The target is a DUF982 domain-containing protein from an unclassified Rhizobium, possibly shown as a single domain: MDPKRWSRPIYFQASRYGEFRTVTNTSEAATALNTAWPIDRGRSLKTAKRTCQQVLSGKRPPSEARNAFIAAAVEANVYVKER
The binder is a nanobody, numbered sequentially along the chain, and this starting sequence was the first working design: QVQLQESGGGLVQAGGSLTLSCAVSGLTFRFHLMGWFRQAPGKEREFVAAIDGIDGDTYYTDSVKGRFTISRDNAKNTVFLQMNSLKPEDTAVYYCAAQRVILLEILKRPSAYKYWGQGTQVTVSS

Predicted complex (target, then binder):
């Protein structure tokens, strides 16, 4: 399965006491949004989940999932850093 | 309510030094990239320096490397810009700014920063 790789990974910390995690592809981003996200509601969160699905099915470029993930992180007050 | 308050600006002779401070309230200081920008008359606001609140990584524009040092005090929610070997071309209004996203392609762009101070004037005479 093609995970839809990103050219530049994102390093993030979902909560103040949580581990730092690296996201290198759309599949990893989708997992983070669906399983361990610090909020369960949000417009940017919903958009990021949908965009990741569309990217994984080949309908949108991987950069759009990366951008949507960053917007969801800002919405959820999640620290993000490009490495 | 987020407030960024700059201080420490003034008039100084070329070759001199100044320390700018930015007091921050109303946000989780540690989770932000704190930056300094400057705007000279008739010019666009330009990036000077930034510091990551989590790991302390610093970023500088080329023209200030080796002369300016950004630092922070997380306990006092304060960011500093130590400016040494000042030149007339450093004359500008200096702004403190904050964003929570640290991406190499946008961290130097003013449009990426959500919160801004009012600015402090630095004037370097020859």
């Amino acid at each position: 399965m093609d995970p839809k790789r990103w050219s530049r990974p994102i390093y993030f910390q979902a909560s103040r006491y949580g581990e730092f995690r690296t996201v290198t592809n759309t599949s990893e981003a989708a997992t983070a949004l669906n399983t361990a996200w610090p909020i369960d509601r949000g417009r940017s969160l919903k958009t990021a989940k949908r965009t990741c699905q569309q990217v994984l099915s080949g309908k949108r470029p991987p950069s759009e999932a990366r951008n949507a993930f960053i917007a969801a992180a800002v919405e959820a007050n999640v620290y993000v850093k490009e490495r | 309510q987020v407030q960024l308050q700059e201080s420490g600006g003034g008039l100084v002779q070329a070759g001199g030094s100044l320390t700018l401070s930015c007091a921050v309230s109303g946000l989780t200081f540690r989770f932000h990239l704190m930056g300094w920008f400057r705007q000279a008359p008739g010019k666009e606001r330009e990036f000077v320096a930034a510091i990551d609140g989590i790991d302390g990584d610093t970023y500088y524009t080329d023209s200030v490397k080796g002369r300016f040092t950004i630092s922070r005090d997380n306990a006092k929610n304060t960011v500093f810009l130590q400016m040494n070997s000042l030149k007339p071309e450093d004359t500008a209004v200096y702004y403190c700014a904050a964003q929570r996203v640290i991406l190499l392609e946008i961290l130097k762009r003013p449009s990426a920063y959500k919160y801004w101070g009012q600015g402090t004037q630095v004037t370097v005479s020859s």

In the starting model, the nanobody covered a mostly strand-and-loop surface. The long CDR3 loop ran beside the target strand Tyr79–Glu82: binder Ile102 paired backbone to backbone with target Val80 and Glu82 while its side chain lay against Tyr79 and Lys81. Nearby, Val101 and Leu103 touched helix residue Ile70, Arg100 reached Val74 and Asn77, and Glu105 formed a salt bridge with Arg8. CDR2 supplied three acidic residues, Asp52, Asp55 and Asp57, all paired with Lys81, and Ile54 rested on Phe20 and Tyr79. In CDR1, Phe31 lay against Arg16. All structures and binding outcomes here are computer estimates drawn from predicted interfaces; none has been measured.

The first mutant combined F31W in CDR1 with I102M in CDR3. It underperformed the working design in silico, so the starting sequence was kept. Phe31 had covered target Arg16, and Ile102 had sat on Tyr79 and Lys81. Both swaps kept a hydrophobic side chain, but the model gave no reliable placement for either new residue. The contacts therefore do not explain the loss, though methionine's longer, more flexible chain may have suited the site beside Tyr79 less well than compact isoleucine.

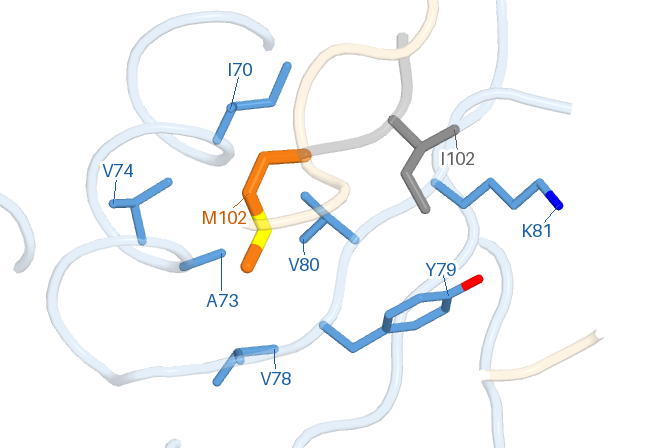
The I102M swap, with the old side chain in gray, the new one in orange and target residues including Tyr79, Val80 and Lys81 in blue, laid onto the earlier design's pose. Each close-up shows one of several predicted models, with close polar atoms joined by dashes; only those that persist from model to model count as bonds in the text.

The next mutant paired I102P with E105G, both in CDR3. By the score it was inferior, and the working design stayed unchanged. Before the swaps, Ile102 contributed side-chain contact and backbone pairing along the target strand, while Glu105 bridged to Arg8 despite lying near the like-charged Glu82. The new residues could not be placed with confidence. Glycine has no side chain with which to replace the glutamate's charge, a likely part of the cost, but the two swaps were not tested apart.

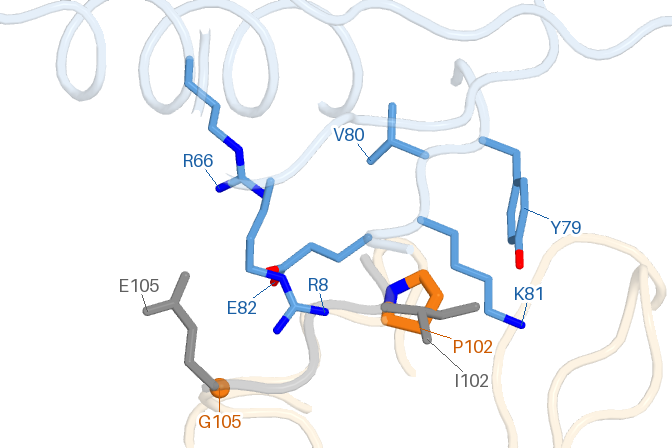
The I102P and E105G swaps beside target residues Arg8, Tyr79, Val80, Lys81 and Glu82.

D57Q in CDR2 was then joined with I102K in CDR3. The modelled interface deteriorated, and neither swap was carried forward. Asp57 had formed a salt bridge with target Lys81, the same residue that Ile102 lay against. Glutamine is neutral and lysine is positive, so together they probably made the surroundings of Lys81 less favorable. That inference rests on charge alone, because the mutant's own contacts could not be read reliably.

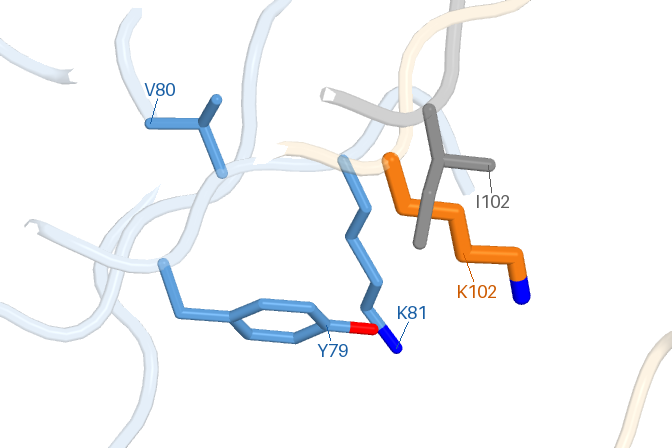
The I102K swap near target residues Tyr79, Val80 and Lys81.

Another CDR3 mutant carried I102R and L103P. It too was inferior to the working design, which remained the starting sequence. Leu103 had made hydrophobic contact with Ile70 on the target helix and also touched Glu82; Ile102 had its place against Tyr79 and Lys81. No trustworthy position emerged for either replacement. Arginine, like lysine, would bring positive charge toward Lys81, a plausible handicap, but the share owed to proline at 103 is unknown.

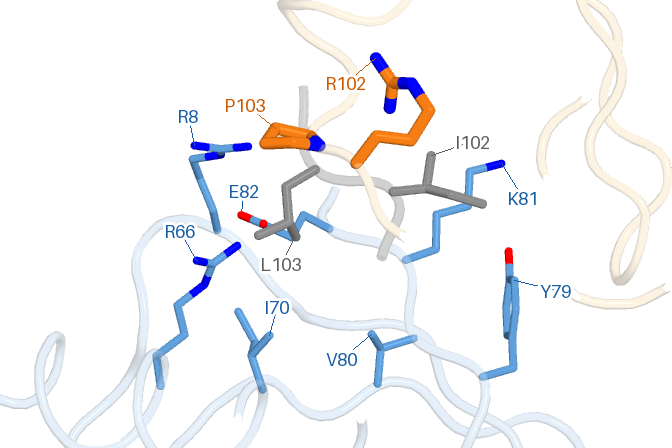
The I102R and L103P swaps near target residues Ile70, Tyr79, Val80, Lys81 and Glu82.

Three swaps came together next: F31Y in CDR1, with R100K and I102F in CDR3. In silico this mutant underperformed, and the starting sequence was retained. Arg100 had touched Val74 and Asn77 and hydrogen-bonded to Asn77, while Phe31 and Ile102 had covered Arg16 and the Tyr79–Lys81 stretch. None of the three new side chains settled into a dependable pose. The larger aromatic ring at 102 may have fitted poorly where isoleucine had been, but the result cannot be assigned to one swap.

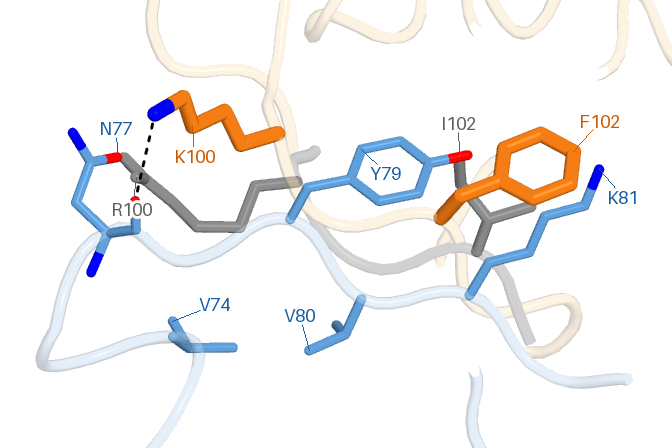
The I102F and R100K swaps near target residues Val74, Asn77, Tyr79 and Lys81.

I54N in CDR2 and L104R in CDR3 formed the following mutant. Here the modelled interface improved, and both swaps entered the working design. Asn54 still touched Phe20 and Tyr79, as Ile54 had. Leu104 had offered a backbone hydrogen bond to Glu82; Arg104 was instead listed near the like-charged Arg8, which would not by itself favor binding. Meanwhile Phe31 moved from Arg16 to Gln13, Gly18 and Phe20. That new contact between aromatic residues may have helped, but the separate effects of the two swaps remain unknown.

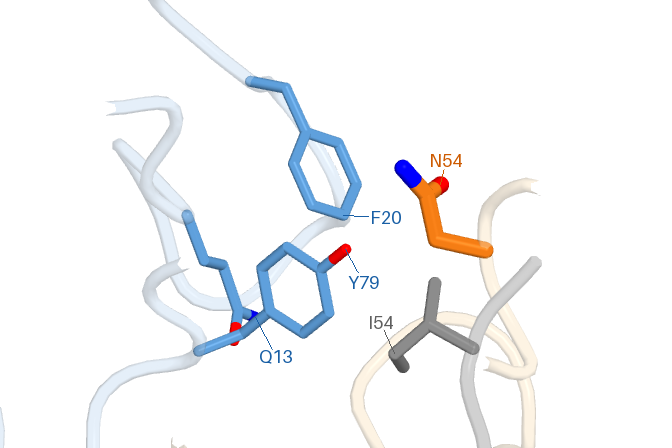
The I54N swap near target residues Gln13, Phe20 and Tyr79.

On this new background, Y59K in CDR2 was combined with V101T in CDR3. The mutant was inferior by the score and was set aside. Tyr59 had made only marginal contact with Lys81, whereas Val101 rested on Val74 and Val80. The model was not sure where either new residue belonged. Lysine at 59 would place a second positive charge near Lys81, a possible reason for the decline; the effect of threonine at 101 cannot be separated from it.

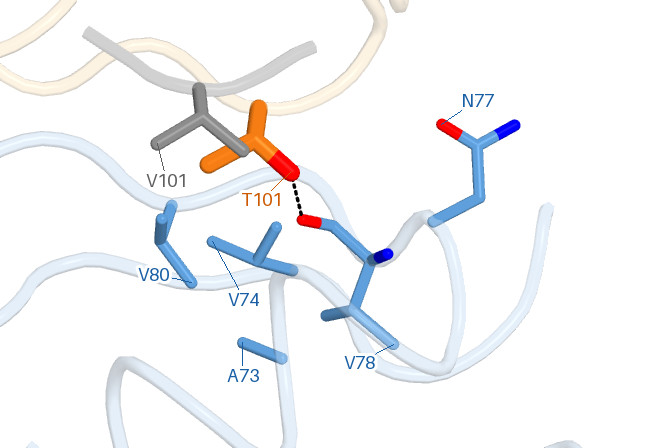
The V101T swap near target residues Val74, Asn77, Val78 and Val80.

N54S and I102R were tried together next. Again the working design was superior in silico, and it kept Asn54 and Ile102. Asn54 had been touching Phe20 and Tyr79, and Ile102 had combined its side-chain contacts with backbone pairing to Val80. Neither Ser54 nor Arg102 was placed convincingly. Arginine's charge near Lys81 again offers a reasonable explanation, though serine, smaller than asparagine, could also have contributed.

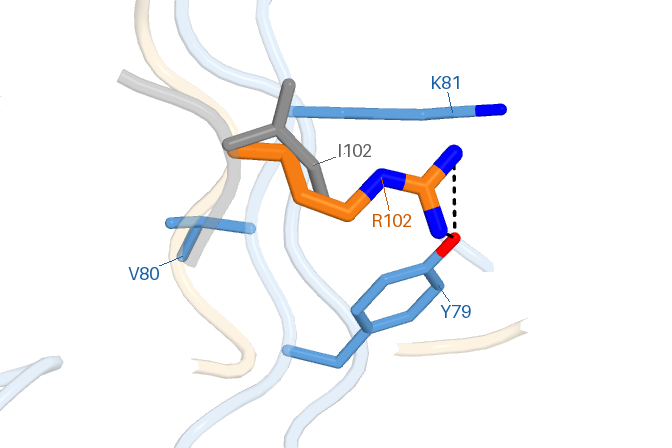
The I102R swap near target residues Tyr79, Val80 and Lys81.

The next pair was N54E in CDR2 and R100L in CDR3. With them the modelled interface deteriorated, so the working design did not change. Arg100 had been a busy residue: its side chain hydrogen-bonded to Gln13 and to the backbone of Asn77, it lay against Asn77 and Val78, and its own backbone paired with Val80. Leucine's nonpolar side chain cannot form those hydrogen bonds, which probably mattered. Glu54 went untested on its own, and the new contacts were too uncertain to read.

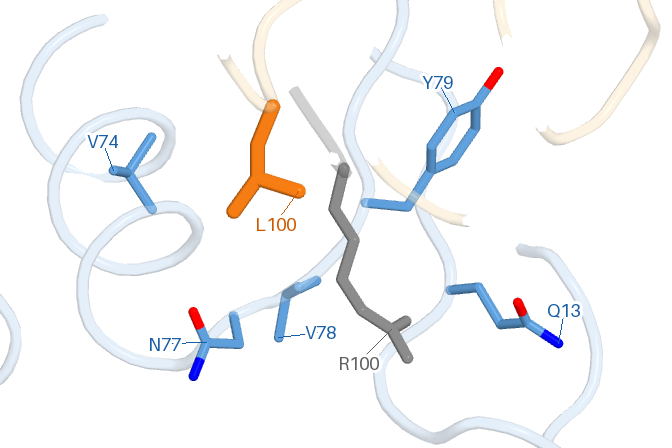
The R100L swap near target residues Gln13, Val74, Asn77, Val78 and Tyr79.

R30D in CDR1 then accompanied I102V in CDR3. This mutant scored level with the working design, which was retained. Arg30 had only grazed Phe20 and Tyr79, and Asp30 made no lasting contact. Val102 stayed on Tyr79 and Lys81, and its backbone paired with Glu82 as well as Val80. Phe31 gained contact with Tyr79, and Leu103 with Val80 and Lys81, while Asn54 lost Phe20. Valine is slightly smaller than isoleucine but equally nonpolar, which fits the preserved contacts.

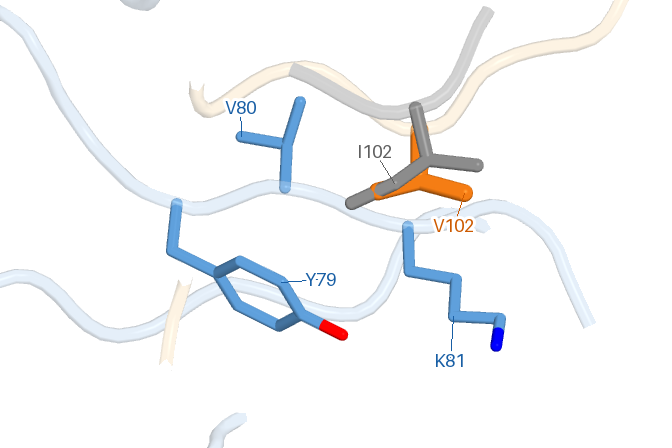
The I102V swap, made alongside R30D, near target residues Tyr79, Val80 and Lys81.

I102V appeared again, this time with R109K, also in CDR3. The mutant outperformed the working design in silico, and both swaps were carried forward. Val102 kept its side-chain contact with Tyr79 and Lys81, and its backbone paired with both Val80 and Glu82. Residue 109 had no lasting target contact before or after, and lysine preserved its positive charge. The extra backbone pairing at Glu82 may account for some of the gain, but it had also been present in the level-scoring mutant with Asp30, so the evidence is suggestive only.

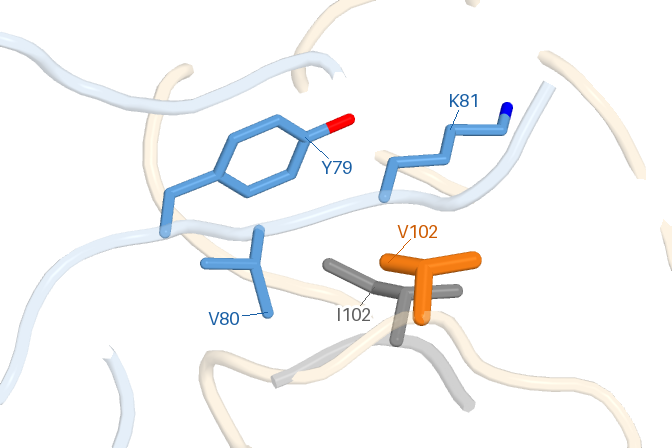
The I102V swap, made alongside R109K, near target residues Tyr79, Val80 and Lys81.

M34I in CDR1 was joined with R100K and V101S in CDR3. By the score this mutant was superior, and all three swaps became part of the working design. Residue 34 made no lasting target contact either way. Lys100 lost the hydrogen bond to Gln13 but kept the one to the backbone of Asn77, along with contacts to Asn77 and Val78 and backbone pairing with Val80. Ser101 only brushed Val74 and Val80, which Val101 had covered more fully. These contacts do not explain the improvement; they show only that lysine could preserve much of arginine's role.

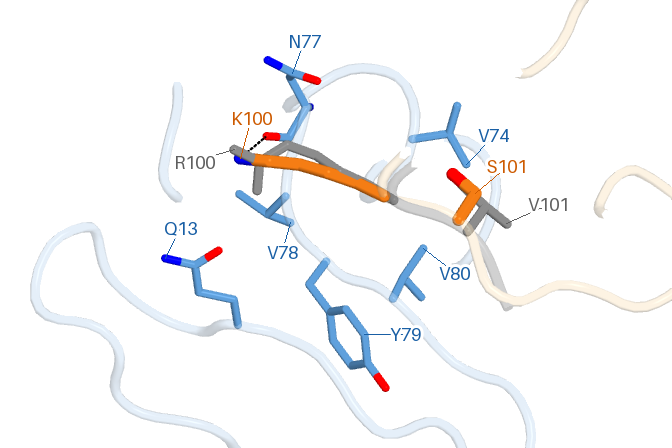
The R100K and V101S swaps near target residues Gln13, Val74, Asn77, Val78 and Val80.

The next mutant brought F31R in CDR1 and N54D in CDR2. It was far inferior to the working design, and neither swap was kept. Arg31 exchanged Phe31's contacts with Gln13, Gly18 and Phe20 for a hydrogen bond to Gln13 and contact with Tyr79. Asp54 now barely met Tyr79. Although Glu105 regained its salt bridge with Arg8, Asp52 lost its hydrogen bond and side contact with Tyr79, and Asp57 lost its salt bridge with Lys81. Losing that opposite-charge pair probably contributed to the large drop.

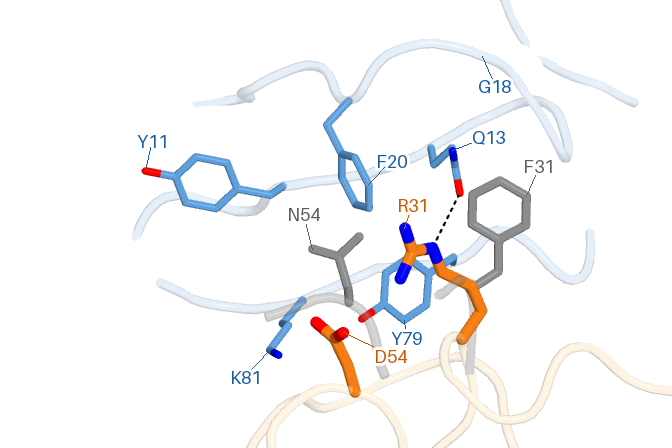
The F31R and N54D swaps near target residues Gln13, Phe20, Tyr79 and Lys81.

F31W returned, now beside L103A in CDR3. The modelled interface deteriorated sharply, and the working design kept Phe31 and Leu103. Trp31 touched the same Gln13, Gly18 and Phe20 as phenylalanine had. Ala103 still met Ile70 and Glu82, Arg104 gained contact with Arg8, and Glu105 formed a salt bridge with Arg66. This contact list does not explain so large a loss. Alanine's much smaller side chain may have covered less of Ile70, but the swaps were not separated.

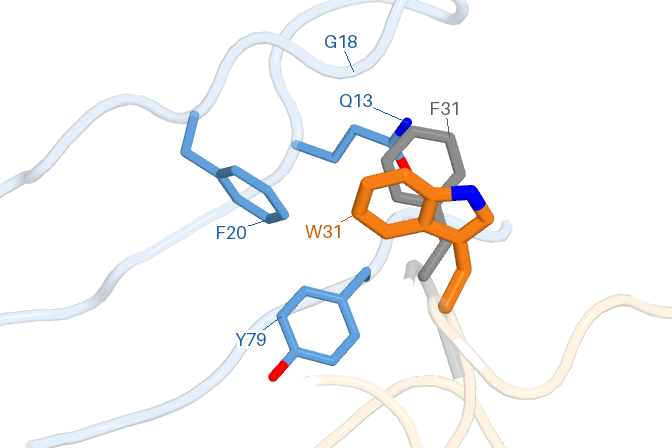
The F31W swap near target residues Gln13, Gly18, Phe20 and Tyr79.

F31L in CDR1 then came with I106R in CDR3. This mutant outperformed the working design in silico, and both swaps were carried forward. Leu31 left Gly18 and Phe20, kept Gln13, and gained Arg16 and Tyr79. Arg106 met Val74, where Ile106 had made no lasting contact. Elsewhere, Arg30's side chain hydrogen-bonded to the backbone of Arg16, and Arg104 formed a salt bridge with Glu82. That opposite-charge pairing may have helped, though it cannot be credited to either swap alone.

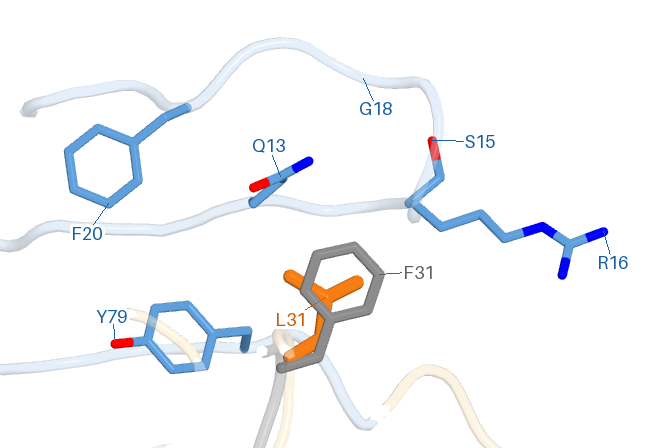
The F31L swap near target residues Gln13, Arg16, Gly18, Phe20 and Tyr79.

Finally, T28D in CDR1 was combined with S101F and L103F in CDR3. The triple mutant was inferior by the score, leaving the working design in place. Phe101 gained firm contact with Val74, Asn77 and Val80, and Phe103 extended from Ile70 and Glu82 to Val80 and Lys81. Yet Asp28 lost Thr28's contact with Arg16, Arg30 lost its hydrogen bond there, Leu31 also left Arg16, and Arg106 left Val74. The two bulky rings may have gained their contacts at their neighbors' expense.

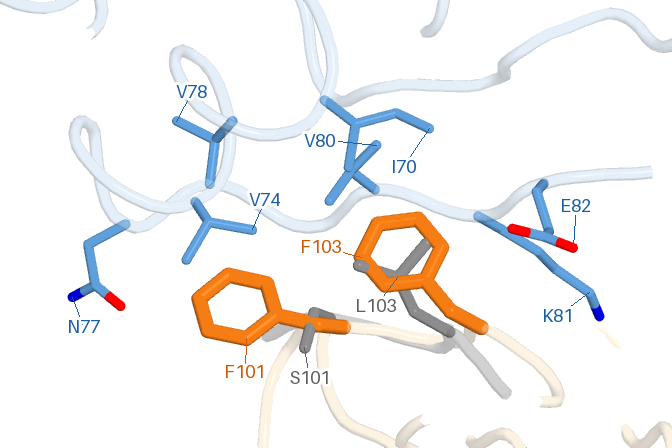
The L103F and S101F swaps near target residues Ile70, Val74, Asn77, Val80 and Glu82.

The best design was therefore the one carrying I54N, L104R, I102V, R109K, M34I, R100K, V101S, F31L and I106R. It was far superior to the starting sequence by the score, with moderate confidence in its modelled interface: QVQLQESGGGLVQAGGSLTLSCAVSGLTFRLHLIGWFRQAPGKEREFVAAIDGNDGDTYYTDSVKGRFTISRDNAKNTVFLQMNSLKPEDTAVYYCAAQKSVLRERLKKPSAYKYWGQGTQVTVSS

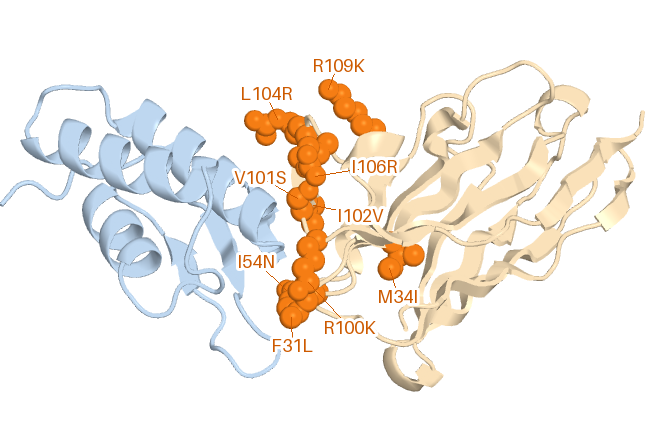
The whole final complex, with the target in pale blue, the binder in pale orange and the side chains that differ from the start shown as orange spheres.

For this target, the predictions favor a CDR3 that runs along the Tyr79–Glu82 strand. Position 102 seems to want a compact, branched aliphatic side chain: isoleucine and valine served, whereas every mutant with methionine, phenylalanine, proline, lysine or arginine there lost, always alongside other swaps. Leucine is the best-supported choice at 103, facing Ile70, since mutants with proline, alanine or phenylalanine all fell behind. At 100, a long, positively charged side chain that can hydrogen-bond near Asn77 is favored; lysine failed in one combination but succeeded in another. Position 101 tolerated serine, while arginine at 104 can pair with Glu82.

In CDR2, the predictions favor keeping Asp52, Asp55 and Asp57 around Lys81, and asparagine at 54 against Tyr79. In CDR1, leucine at 31 belonged to the best design, whereas tryptophan, tyrosine and arginine appeared only in losing mutants. The main things to avoid are added positive charge beside Lys81, loss of the acidic residues that face it, and bulky side chains that disturb their neighbors. Because most swaps were tested together, these are preferences to test one at a time, not settled rules.